Q: The target is an AsnC family transcriptional regulator from Caldiarchaeum subterraneum: MVKAYVLVSAKPGTSEDIVRFLKEASAIKGVVAADSVFGRYDAIITLEVEDLRTLSQVLYKVIEKIPNVVRTETCIVMFSGNG

The starting design is a 68-residue minibinder: DEREKIVDEILDIVDDQMAAGKPSPEILREAIEKLNALKDAETDEEFKEFLKILIEAIKVLLEQAENQ

Structure prediction before any mutation:
């Protein structure tokens, strides 16, 4: 099982696009959360998938839906404090 | 398309290594090298970002393999 976070930075003033992105991303199998956030990033997408090839497929589907891409950063969970 | 097929083949090798339970750091380094070559040759910024993310994922796996 592979867990990852996709940290999305979008252009200011694109709130309709972000809402649509969150809806589309949350429908992708492997996406377990798609959240709008306040802070350095505008959205965080949480992924849980079986293996790296599946992660690759889901990442590609998520990335291609990001509106007006400014930046994406992906963090792969190495260790979890939950065990 | 053909570049996605190349990526899939590389990831299959990495996934097979991880499934075996004792991944070879040498094989993981080779996978990273191949993905870097694709990334450096790629002109599509979205596909470059995709490759960068995959490279970072395999680097995490390499670090784990080297610390066993």
């Amino acid at each position: 099982m592979v867990k990852a976070y996709v940290l999305v930075s979008a252009k200011p003033g694109t709130s309709e696009d972000i809402v649509r992105f969150l809806k589309e991303a949350s429908a992708i199998k492997g996406v377990v959360a798609a959240d709008s956030v306040f802070g350095r990033y505008d959205a965080i997408i949480t992924l849980e998938v079986e293996d790296l090839r599946t992660l690759s497929q889901v990442l590609y589907k998520v990335i291609e839906k990001i509106p007006n891409v400014v930046r994406t950063e992906t963090c792969i969970v190495m260790f979890s404090g939950n065990g | 398309d053909e570049r996605e097929k190349i990526v899939d083949e590389i990831l299959d090798i990495v996934d097979d290594q991880m499934a075996a339970g004792k991944p070879s750091p040498e094989i993981l380094r080779e996978a990273i090298e191949k993905l870097n070559a694709l990334k450096d040759a790629e002109t599509d910024e979205e596909f470059k970002e995709f490759l960068k993310i995959l490279i970072e994922a395999i680097k995490v796996l390499l670090e784990q393999a080297e610390n066993q």

How does it sit?

A: Its first and third helices face the target. On the first, D8 and L11 touch target R53, D12 forms a salt bridge with it, and L11 and V14 meet target L52. Binder D15 hydrogen-bonds to the backbone of both, close to the target's similarly charged D51. On the third, F47, F50, I53, L54, A57 and V60 cover target S56, L59, Y60, T74, I76 and M78. All structures and binding effects here are computed by a prediction model, not measured.

Q: What do the binder swaps V7T, V14Y and D15W do?

A: The design ranks lower. It has no reliable pose, so its contacts are unknown. Two large rings may crowd target L52, and tryptophan cannot accept hydrogen bonds as aspartate does.

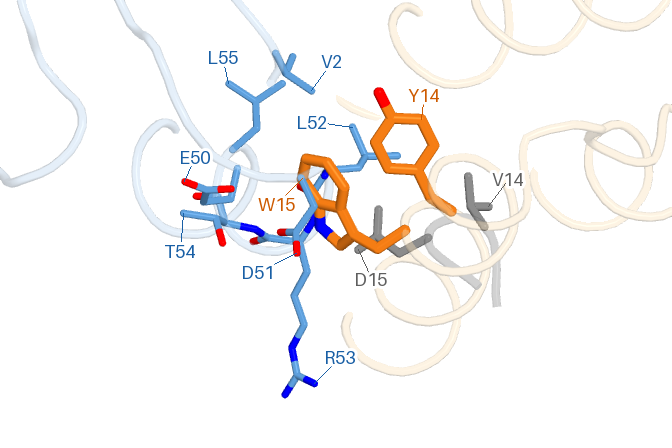
D15W and V14Y are overlaid on the parent pose near target D51, L52 and R53, with old side chains gray, new ones orange and target residues blue. These views use one predicted model apiece and draw its polar contacts as dashes; the text follows the consensus of the predictions, so the two can differ.

Q: And D15K, F50G and E63D?

A: Predicted affinity falls, and placement becomes uncertain. Lysine reverses the charge at 15, while glycine removes a ring from target S56 and Y60; either could matter. Binder E63 has no stable contact to lose.

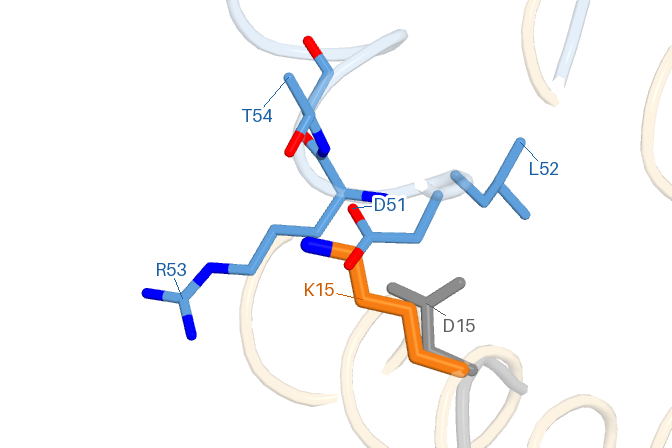
D15K is overlaid on the parent pose beside target D51, L52 and R53.

Q: What about V14F, E49K and F50Y?

A: This design comes out behind and docks unconvincingly. Side chains grow against target L52 and Y60, and a charge flips near target T72, but their effects cannot be separated.

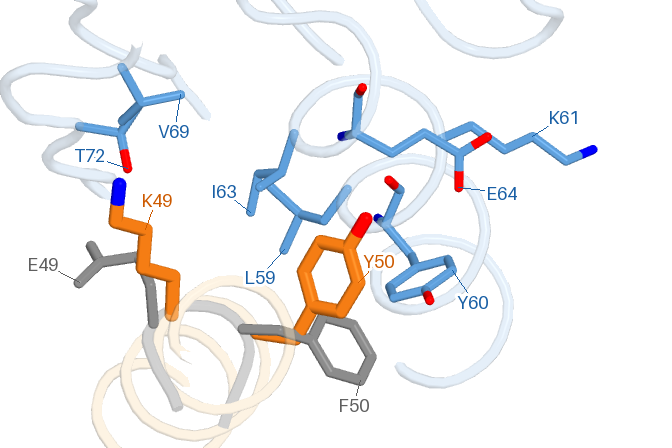
F50Y and E49K appear on the parent pose near target Y60, E64 and T72.

Q: Does E49D alone matter?

A: It is predicted to be tolerated, with about the same rank, so the parent sequence stays. Glutamate only grazes target T72, and the shorter aspartate finds no lasting partner.

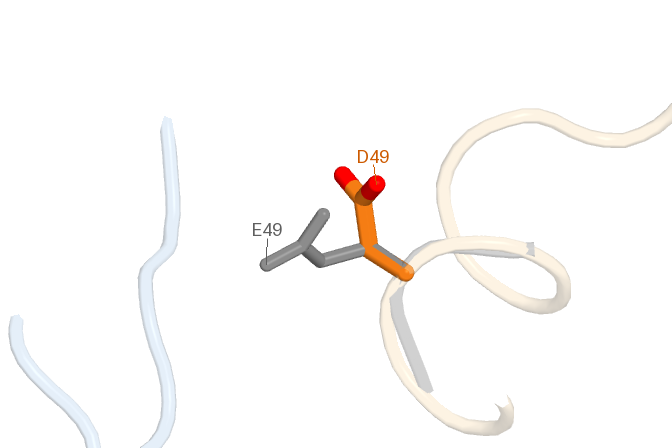
E49D is shown with no target residue near enough to draw.

Q: How does D15I fare?

A: The swap is predicted to be damaging, leaving no dependable pose. Aspartate probably caps the target helix beginning at L52 and R53 by accepting hydrogen bonds from its backbone. Isoleucine cannot, which seems to outweigh any relief from repulsion by target D51.

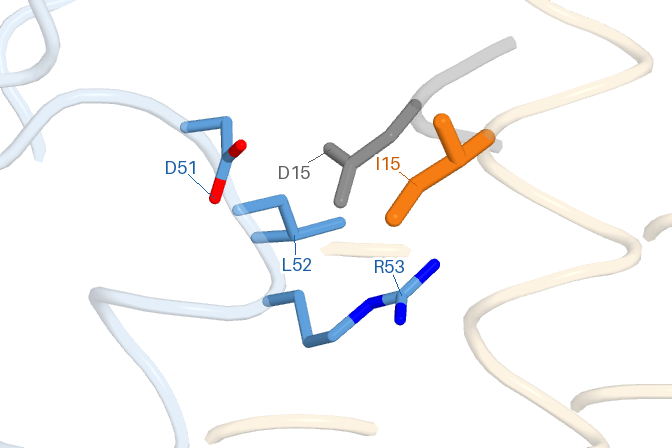
D15I is shown beside target D51, L52 and R53.

Q: What happens with L11R, D15E and E49D?

A: The design ranks lower, with its position unresolved. Arginine brings positive charge toward target R53, and glutamate may be too long for the backbone bonds that binder D15 makes.

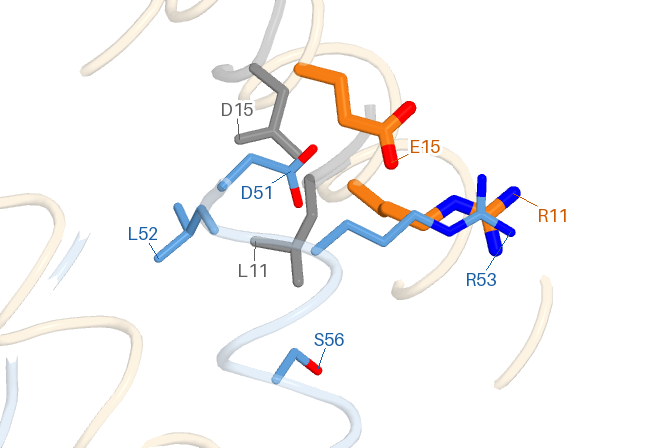
D15E and L11R are overlaid on the parent pose near target D51, L52 and R53.

Q: And L11M, I53L and L61I?

A: Predicted affinity falls, and no trustworthy pose emerges. In the parent, L11 meets target L52 and R53, I53 meets target L59 and T74, and L61 brushes target L52. All three stay hydrophobic, so shape may be responsible.

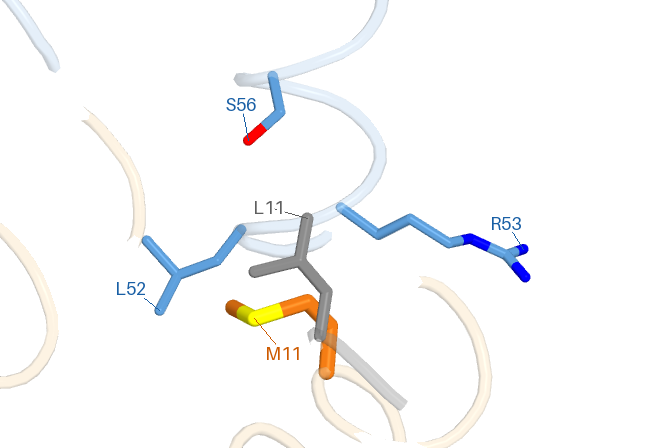
L11M is shown with target L52, R53 and S56.

Q: What does V60Y do?

A: It comes out about level, and the starting design remains the parent sequence. Either side chain rests on target M78, so the ring gains no new partner. Binder D12 also stops packing against target R53.

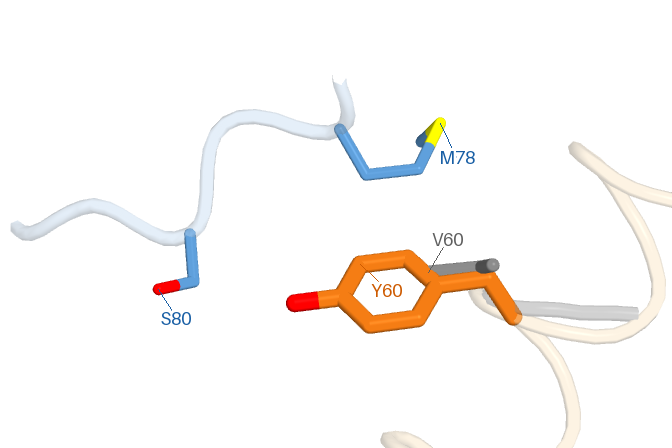
V60Y is shown near target M78 and S80.

Q: How about L54F?

A: Predicted affinity rises, and this becomes the parent sequence. Leucine reaches only target S56, whereas phenylalanine also reaches L52, L55 and L59, apparently filling a hydrophobic hollow among those leucines. Binder E4 gains contact with target Y60 too.

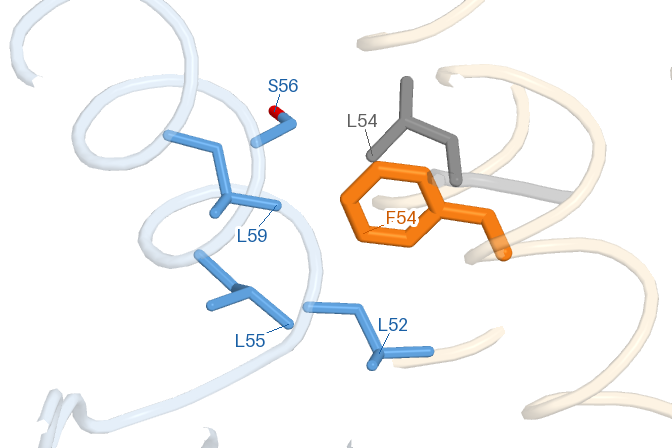
L54F is shown among target L52, L55, S56 and L59.

Q: And E4H on that parent?

A: The design ranks higher, so H4 is kept. Histidine still lies against target Y60 but lacks glutamate's hydrogen bond to it, and binder V14 leaves target L52. Ring-against-ring packing might help, though the contacts do not clearly explain the gain.

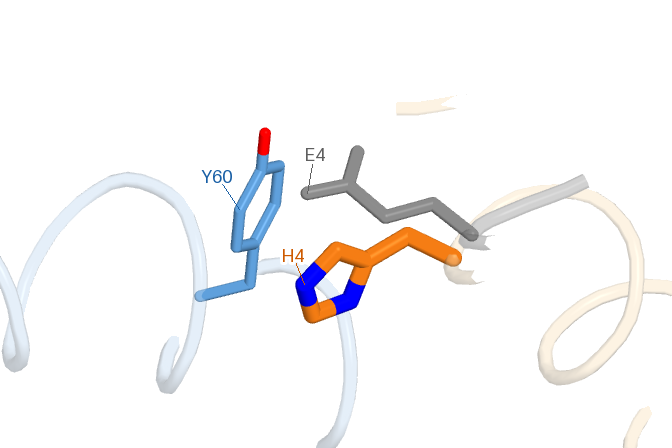
E4H is shown beside target Y60.

Q: What comes of F54L, E56K and L61I?

A: The design ranks far lower. Position 54 gives up the target's three leucines, and binder D8 loses a hydrogen bond to target S56, although binder F47 gains target Y60. Positions 56 and 61 make little or no contact either way. Since L54F helps alone, its reversal is the likeliest cause.

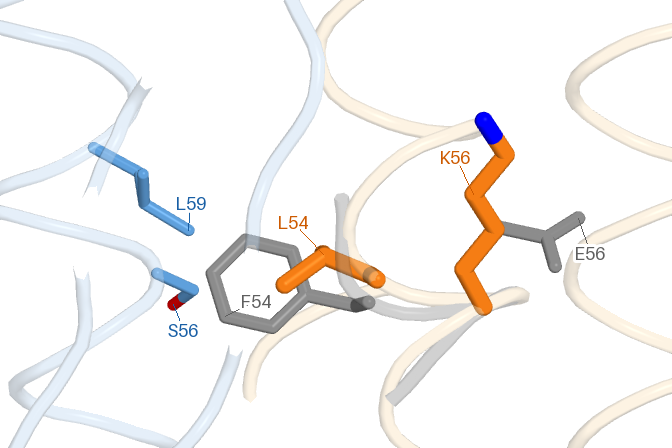
F54L and E56K are shown with target S56 and L59.

Q: What about D8E, L11Y and F54I?

A: Predicted affinity falls sharply, with no credible pose. Isoleucine probably cannot fill the ring's hollow, while larger residues at 8 and 11 may crowd target R53.

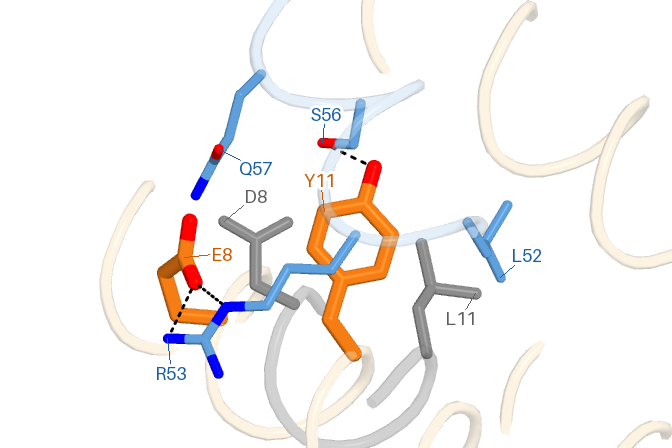
L11Y and D8E are shown near target L52, R53 and S56.

Q: And F50Y by itself?

A: It comes out behind in the prediction. Tyrosine keeps contact with target L59 and hydrogen-bonds to target S56, but binder F54 loses its hold on L59. The new bond may come at the expense of neighboring packing.

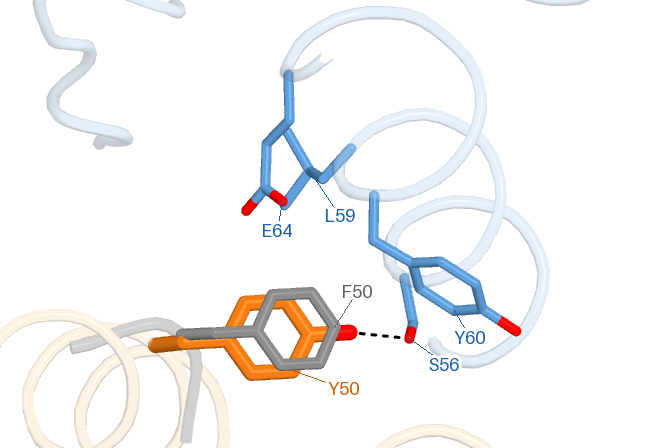
F50Y is shown with target S56, L59, Y60 and E64.

Q: How do H4F, D15R and I53L fare?

A: Together they are predicted to be severely damaging. The binder sits differently: residue 4 moves from target Y60 to L52, R53 and S56, and residue 15 trades its backbone bonds for one to target M78. Residue 53 still touches target T74 and I76. Losing the aspartate anchor plausibly permits the shift.

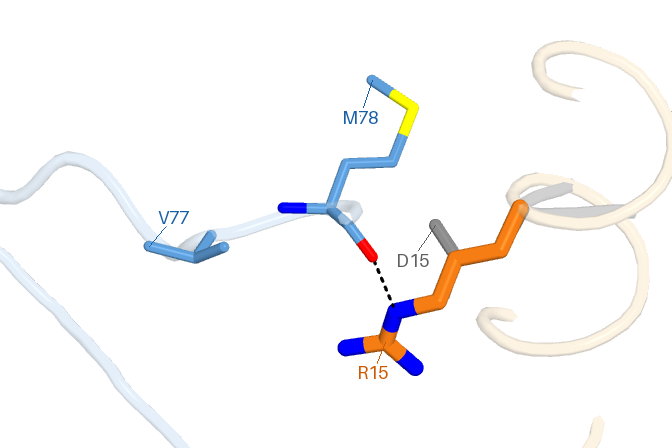
D15R is shown in the new pose beside target V77 and M78.

Q: What do D8A, E49D and Q64R do?

A: The design comes out ahead, and all three enter the parent sequence. Alanine stays against target R53 without the hydrogen bond to target S56, and residue 49 still has no steady partner. Unlike glutamine, the long arginine reaches target M78 and bonds to its backbone. That may explain the gain, though no design isolates it.

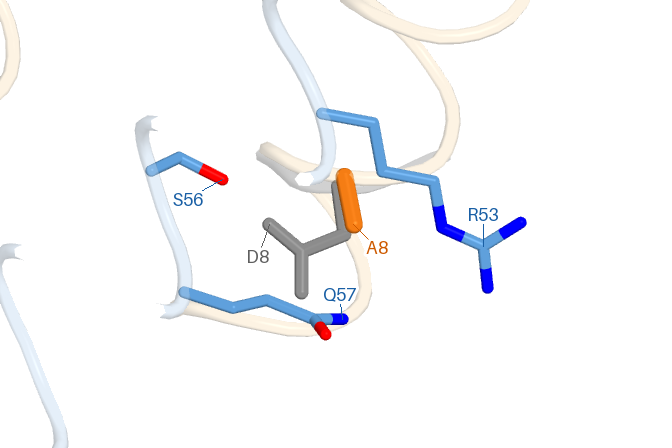
D8A is shown near target R53, S56 and Q57.

Q: And E46F, F50S and I53A?

A: They are predicted to be advantageous together and are kept. Where glutamate has no steady contact, F46 meets target L59, Y60, I63, E64 and T72, a partly hydrophobic patch suited to a ring. Binder residue 50 leaves target S56 to hydrogen-bond with Y60, and residue 53 keeps target T74 but loses I76.

Binder V7 and F47 also gain target Y60, while binder D44 comes near the like charge of target E64. The two smaller side chains may make room for the new ring, but the credit belongs to the group.

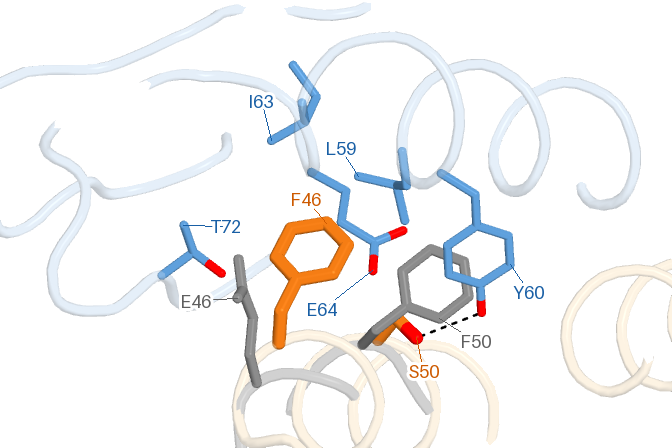
E46F and F50S are shown with target L59, Y60, I63, E64 and T72.

Q: Which design is best overall?

A: This latest one, which ranks far higher than the start and has a confidently predicted interface. It carries E4H, D8A, E46F, E49D, F50S, I53A, L54F and Q64R: DERHKIVAEILDIVDDQMAAGKPSPEILREAIEKLNALKDAETDEFFKDSLKAFIEAIKVLLERAENQ

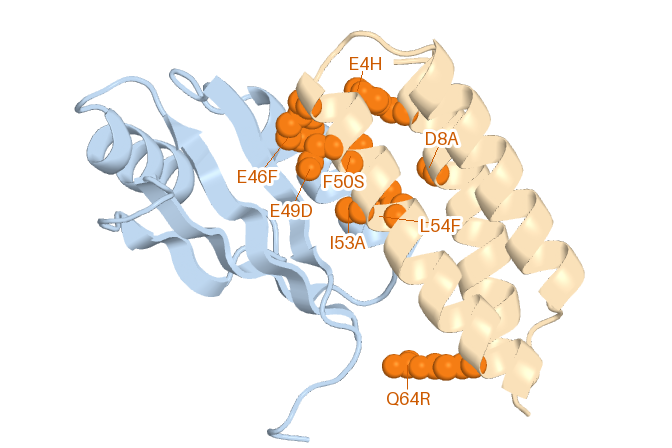
The final complex shows the target in pale blue, the binder in pale orange and the changed side chains as orange spheres.

Q: So what does this target want from a binder?

A: The predictions favor phenylalanine at 54 among target L52, L55 and L59, aspartate at 15 against the backbone of target L52 and R53, and histidine at 4 beside target Y60. Single swaps support each. As parts of groups, they favor a ring at 46 with small residues at 50 and 53, and arginine at 64 reaching target M78. Binder L11 and the D12 salt bridge persist around target R53.

They argue against replacing binder D15, shrinking F54 or putting tyrosine at 50. Changing L11 or enlarging V14 also looks unfavorable, though that evidence comes only from combined swaps.